The surface that this nanobody covers on the bacterial protein TnpV is mostly helical, with greasy side chains lying among polar and charged ones. Every structure and outcome here is computed rather than measured, so even a believable effect on binding remains a prediction.

Target sequence: MKLTYTNVNGYLIPNLTYKSGEQMEQLGKYGFLRRDYLKNHRNSTYQVMLLQDTIGKHLLEVDKAAREREEVILKQLEEKEPLPDKEKDQMAWVRAANQHRAITEEIILKELICV

Starting nanobody: EVQLLESGGGLVQPGGSLRLSCAASGRILLILRMAWFRQAPGKERELVSEIRGLRGINYADSVKGRFTISRDNSKNTLYLQMNSLKPEDTAVYYCNAFLAAGGVLGDYWGQGTLVTVSS

Modelled complex:
Amino acid sequence: MKLTYTNVNGYLIPNLTYKSGEQMEQLGKYGFLRRDYLKNHRNSTYQVMLLQDTIGKHLLEVDKAAREREEVILKQLEEKEPLPDKEKDQMAWVRAANQHRAITEEIILKELICV
Amino acid sequence: EVQLLESGGGLVQPGGSLRLSCAASGRILLILRMAWFRQAPGKERELVSEIRGLRGINYADSVKGRFTISRDNSKNTLYLQMNSLKPEDTAVYYCNAFLAAGGVLGDYWGQGTLVTVSS
């Protein structure tokens, strides 16, 4: 069966069964990153999940786990390295916030997404 | 099973030198901070020196100019070169690391190495 795709918020989403299509519409950033990883680096697994109609559930589960972990890691970082006063030095705040996000994303990608 | 193992403590005369080492082992994804703390008898544990990722190095005022902290990134090993030692530097020195392992961030502590500065 030939897969077709729909553009959702700048991402190409395969036209799956009704259930999987609805699940993929709910994905955030980490869900799409997981889909891209499977498609590009675990393609046989990705194709099996498409055929079994389990891709939507899998991506939602990973997306939720990643977002929950992100919240925990960001809290840990803020406790150890509080962000500077945004009103006194907005550029320092931006640099520190971006650093915290980069560290958090590296951990999540290596532990939850690219596996 | 992240472990920090300190070594290099001992007995030294005032004015002498010691070099402490702390080897971090285990499946470590990323080290965000490594530090040396010390605790003298009857006192609270205090920060001696730290290395934070790209933020650089800090020293307690009492050790500036005498102690030098460094790190070998290839071996995940922290060092503290202690020169011009004084009796008030006598303490148990602890290695501390804030790092990511097993998908979580955590603080890890070594068991300590005793430094005694006495004639």

Residues are numbered sequentially along each chain, not by an antibody convention. Each candidate mutates the template, the best design so far, and is compared with it. CDR1, CDR2 and CDR3 are the nanobody's binding loops.

What happens with lysine in place of Leu32 and phenylalanine in place of Leu105? Leu32, in CDR1, rests on the target's Ile103. Leu105, in CDR3, lies against the target's Ile73, Gln76, Leu77 and Ile107, its backbone hydrogen-bonded to Gln76.

Result: The candidate underperforms in silico, and its position on the target is uncertain. Either a charge beside isoleucine or an oversized ring could be responsible.

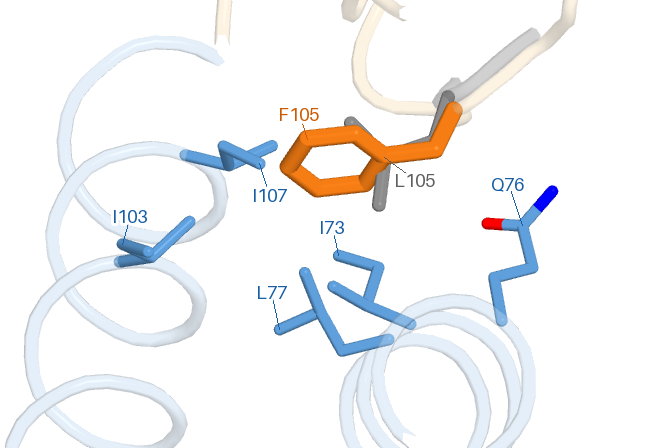
Phenylalanine in place of Leu105, overlaid on the template's pose near Ile73, Gln76 and Leu77, with the old side chain gray, the new one orange and target residues blue. Each close-up shows one of several predicted models, with close polar atoms joined by dashes; some don't hold up in repeat predictions, and the text doesn't count them.

How does glutamate fare in place of Gly103? The backbone of this CDR3 glycine hydrogen-bonds to the target's Arg69 and Glu111.

Result: Computed binding goes down, and no reliable pose emerges. The acid could pair with Arg69, but repulsion from Glu111 may outweigh that.

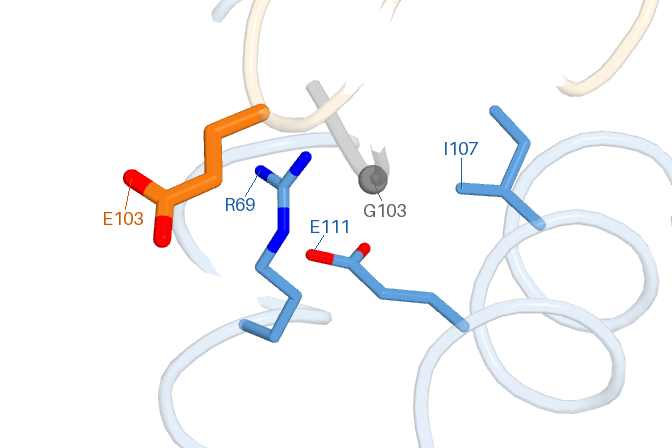
Glutamate in place of Gly103, with the target's Arg69, Ile107 and Glu111.

And the shorter aspartate in place of Gly103, beside the same arginine and glutamate?

Result: It is inferior by the score, again without a dependable pose. Both acids fall behind, suggesting that negative charge is unwelcome here.

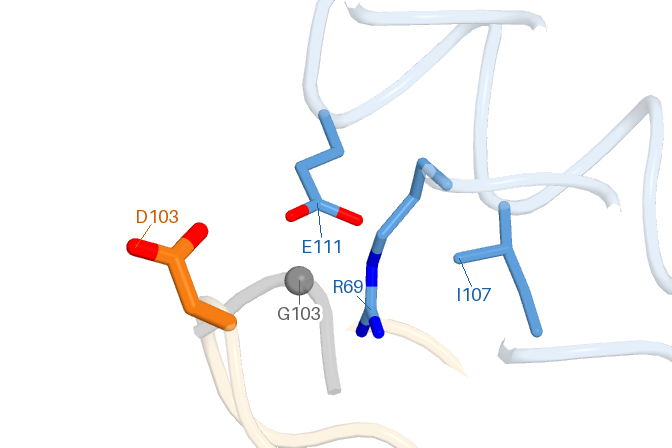
Aspartate in place of Gly103, with the target's Arg69, Ile107 and Glu111.

What does lysine do in place of Leu105, which sits among the target's isoleucines and Leu77?

Result: The modelled interface deteriorates, and the placement is doubtful. Burying a charge among hydrocarbon side chains is probably costly.

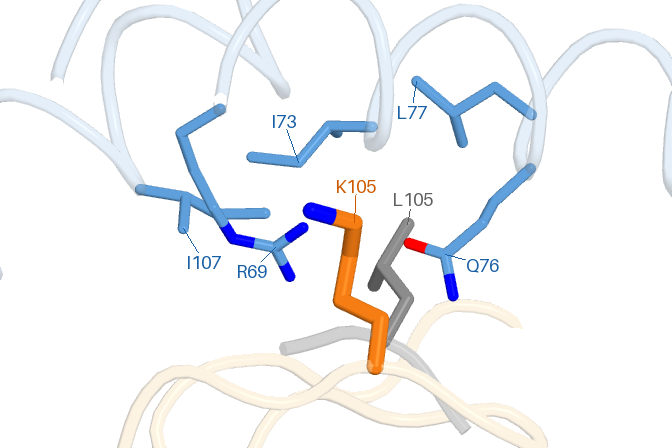
Lysine in place of Leu105, overlaid on the template's pose near Ile73, Leu77 and Ile107.

What follows from glycine in place of Phe98 and threonine in place of Gly102, both in CDR3? Phe98 leans on the target's Lys80, while Gly102 only grazes its Glu111.

Result: The pair comes out behind in the prediction, with no settled pose. Glycine removes a packing surface and threonine may restrict the loop, but their effects cannot be separated.

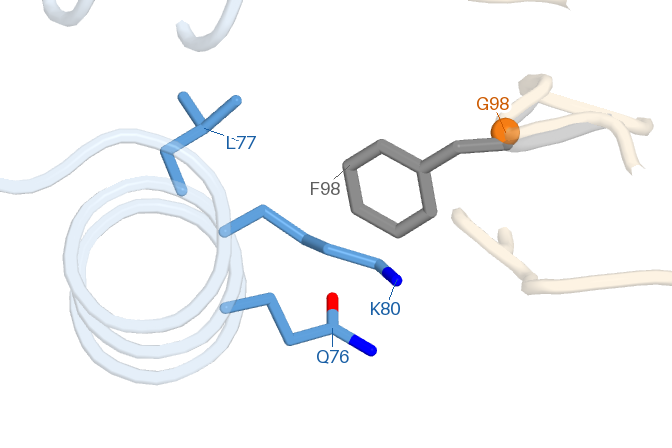
Glycine in place of Phe98, overlaid on the template's pose near Gln76, Leu77 and Lys80.

How does proline in place of Leu105 compare, given the leucine's packing and its backbone bond to the target's Gln76?

Result: Computed binding drops, and the pose is unreliable. Proline is nonpolar, but it constrains the backbone and lacks an amide hydrogen, which may disrupt that bond.

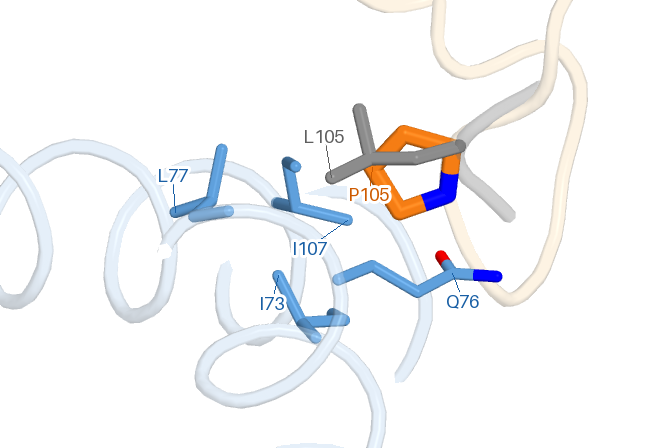
Proline in place of Leu105, with the target's Ile73, Gln76, Leu77 and Ile107.

What about histidine in place of Leu105, facing the same largely greasy patch?

Result: This candidate underperforms in silico and cannot be placed with confidence. A flat, polar ring likely fits the patch less well than an aliphatic chain.

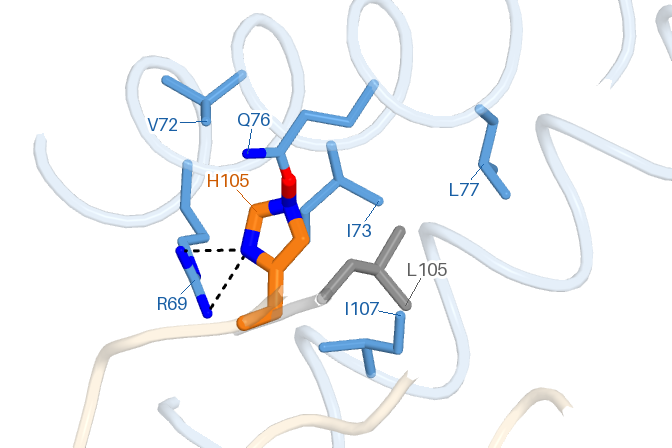
Histidine in place of Leu105, with the target's Ile73, Gln76, Leu77 and Ile107.

What is the effect of proline in place of Gly103, whose backbone meets the target's Arg69 and Glu111?

Result: The score is about level, though the pose is uncertain, and the template keeps its glycine. This hints that the acids suffered more from their charge than from the loss of glycine.

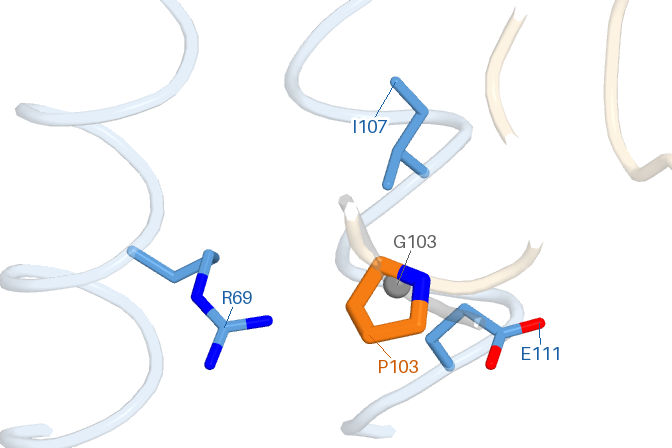
Proline in place of Gly103, with the target's Arg69, Ile107 and Glu111.

How does isoleucine do in place of Arg52, the CDR2 residue that forms a salt bridge with Glu81 in a loop of the target?

Result: It comes out behind in the prediction, lacking a trustworthy pose. Isoleucine cannot pair with an acid, so the missing bridge is the likely cause.

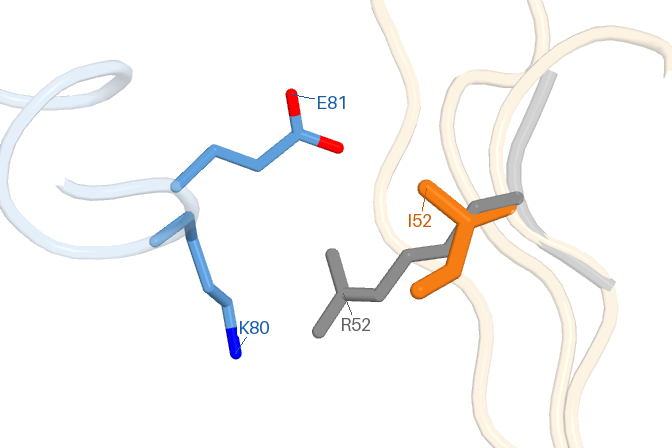
Isoleucine in place of Arg52, overlaid on the template's pose near Lys80 and Glu81.

What happens with phenylalanine in place of Leu29, which reaches from CDR1 to the target's Ile107 and Lys110?

Result: The modelled interface deteriorates, leaving the binder's position unclear. Both residues are hydrophobic, so the ring's size or shape may be the obstacle.

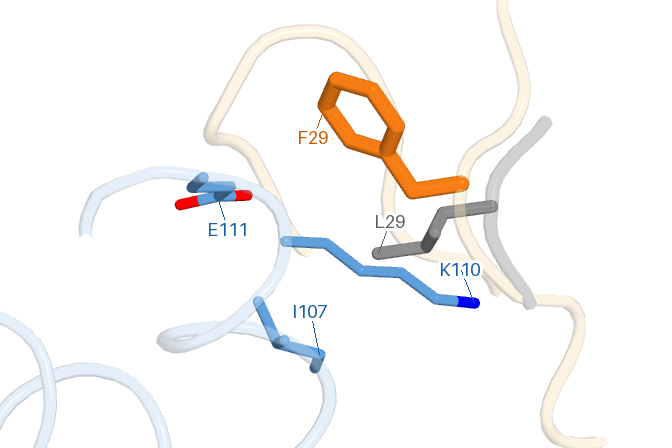
Phenylalanine in place of Leu29, with the target's Ile107, Lys110 and Glu111.

What of serine in place of Phe98 with tyrosine in place of Gly102? The old residues press on the target's Lys80 and brush its Glu111, respectively.

Result: The candidate is inferior by the score, and its pose is unresolved. Lost packing at 98 or added bulk at 102 could explain this. The starting design is still the template.

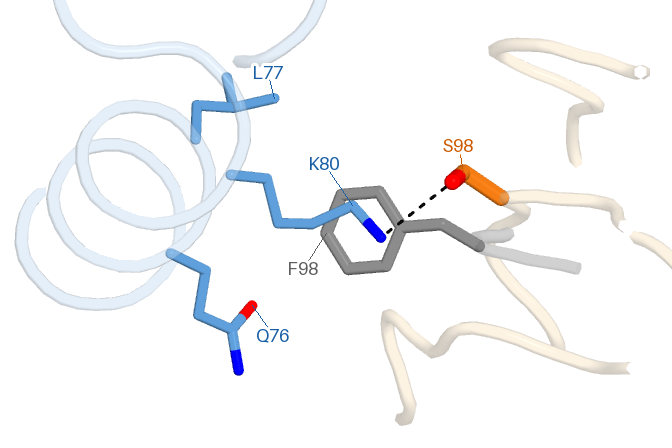
Serine in place of Phe98, with the target's Gln76, Leu77 and Lys80.

How does leucine in place of Phe98, the ring against the target's Lys80, perform?

Result: Computed binding goes up, and this candidate becomes the template. Leu98 touches both Lys80 and Glu81, and the binder's Arg33 no longer sits near the like-charged Lys80. The binder's Leu29 trades its packing on Ile107 and Lys110 for a backbone hydrogen bond to Lys110. A smaller side chain that is still hydrophobic may let the binder settle more comfortably.

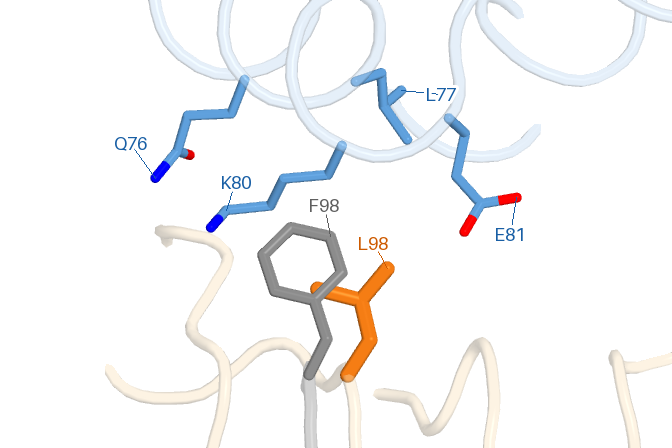
Leucine in place of Phe98, with the target's Leu77, Lys80 and Glu81.

What does lysine do in place of Arg52, the salt-bridge partner of the target's Glu81?

Result: Computed binding is essentially unchanged, and the template retains arginine. Lysine makes the same bridge. Together with the isoleucine outcome, this suggests that positive charge is what counts.

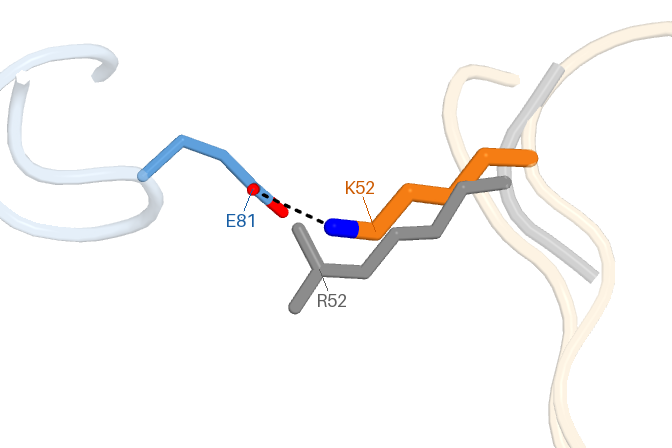
Lysine in place of Arg52, with the target's Glu81.

What follows from tyrosine in place of Ala100, a CDR3 residue touching the target's Ile107?

Result: The candidate outperforms the template in silico by a wide margin and replaces it. Tyr100 packs against Ile73, Ile107 and Glu111 and hydrogen-bonds to Arg69 and Glu111. Its ring probably fills space that alanine left empty, while its hydroxyl suits the charged rim.

Elsewhere on the binder, Leu29 now lies against Lys110 and Glu111, and Leu30 against Ile107. The backbone bonds from Leu29 to Lys110 and from Gly103 to Arg69 are lost.

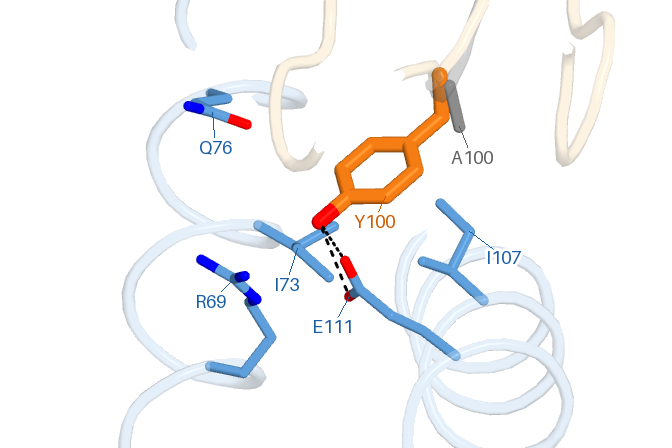
Tyrosine in place of Ala100, with the target's Arg69, Ile73, Ile107 and Glu111.

How do isoleucine in place of Leu32 and tyrosine in place of Gly53 fare together? Leu32 contacts the target's Ile103, while Gly53, in CDR2, has no consistent partner.

Result: The modelled interface improves, and both mutations join the template. Ile32 stays on Ile103. Tyr53 covers Ile103 and Glu106 and makes a backbone hydrogen bond to Gln99, which the binder's Arg55 now touches too. The added contact area may explain the gain, though neither mutation is tested alone.

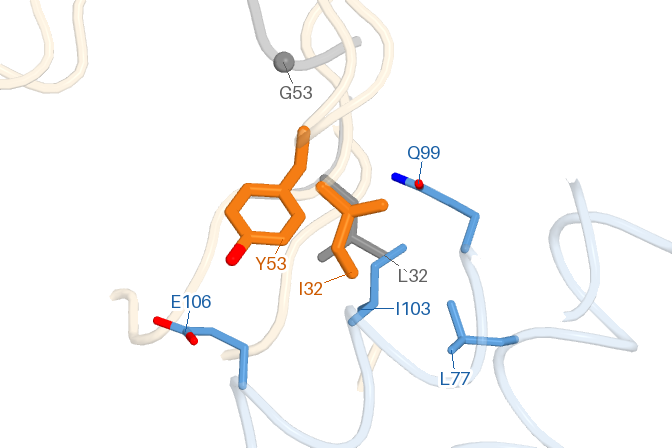
Isoleucine in place of Leu32 and tyrosine in place of Gly53, with the target's Gln99, Ile103 and Glu106.

What about isoleucine in place of Leu30 with glutamine in place of Tyr100? Leu30, in CDR1, rests on the target's Glu106 and Ile107, and Tyr100 spans its Arg69, Ile73, Ile107 and Glu111.

Result: This pair comes out far behind in the prediction and is not kept. Ile30 preserves the leucine's contacts. Gln100 still touches Ile107 and bonds to Glu111, but loses Arg69, Ile73 and the packing on Glu111. The binder's Tyr53 gains a hydrogen bond to Glu106, while its Arg55 leaves Gln99 and its Leu105 loses the backbone bond to Gln76. Removing the ring is a plausible cause, although the two mutations are not separated.

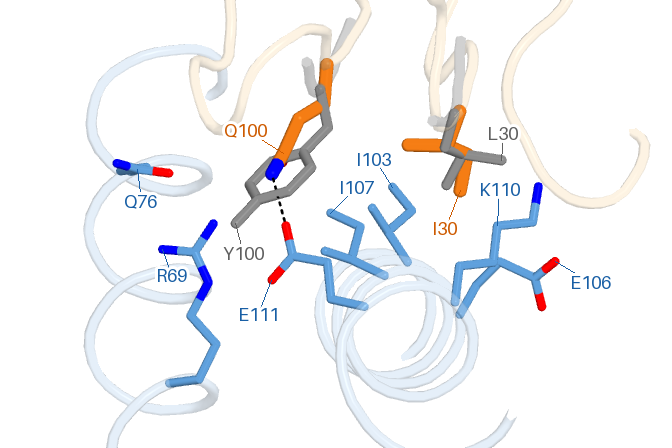
Isoleucine in place of Leu30 and glutamine in place of Tyr100, with the target's Arg69, Glu106, Ile107 and Glu111.

How does valine compare in place of Leu105, which in this template contacts the target's Gln76, Leu77 and Lys80 and has a backbone bond to Gln76?

Result: Valine is superior by the score and is carried forward. It keeps the bond and the packing on Gln76 and Leu77 but gives up Lys80, while the binder's Tyr53 adds a hydrogen bond to Glu106. These contacts do not fully explain the gain; a compact aliphatic side chain may simply fit better now that Tyr100 covers Ile73 and Ile107.

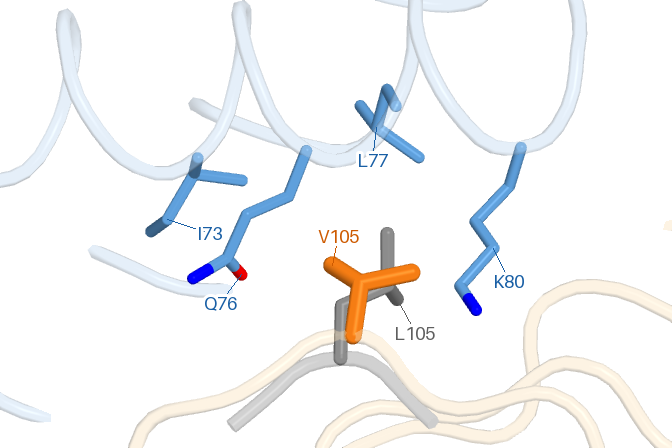
Valine in place of Leu105, with the target's Gln76, Leu77 and Lys80.

The best design overall thus carries Ile32, Tyr53, Leu98, Tyr100 and Val105. It comes out far ahead of the start in the prediction, with a confidently modelled interface.

Final nanobody: EVQLLESGGGLVQPGGSLRLSCAASGRILLIIRMAWFRQAPGKERELVSEIRYLRGINYADSVKGRFTISRDNSKNTLYLQMNSLKPEDTAVYYCNALLYAGGVVGDYWGQGTLVTVSS

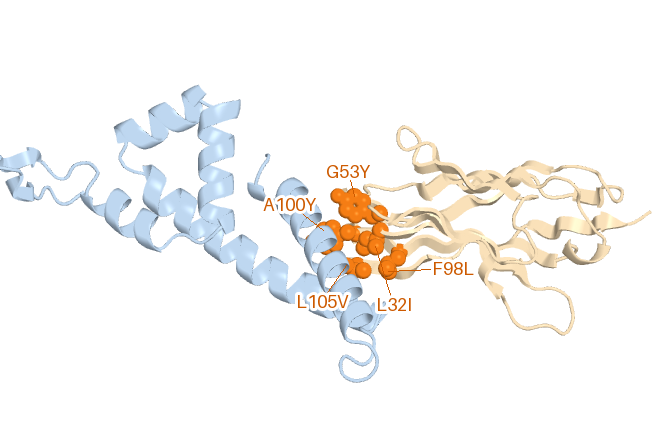
The final complex, with the target pale blue, the binder pale orange and side chains that differ from the start as orange spheres.

The predictions favor a binder that covers this target's exposed hydrophobic residues while pairing with the polar groups around them. The clearest gain is tyrosine at binder position 100, which packs on Ile73 and Ile107 and bonds to Arg69 and Glu111. Tyrosine at 53, adopted together with isoleucine at 32, extends coverage across Gln99, Ile103 and Glu106.

Aliphatic side chains are favored at the other packing sites: leucine at 98 against Lys80 and Glu81, valine at 105 against Gln76 and Leu77, and leucine at 29 against Ile107 and Lys110. Position 52 appears to need arginine or lysine for Glu81.

The predictions argue against acids at 103, isoleucine at 52, phenylalanine at 29, and lysine, histidine or proline at 105. Glycine or serine at 98, bulk at 102, lysine at 32, phenylalanine at 105, isoleucine at 30 and glutamine at 100 are also suspect, but only on the evidence of paired mutations.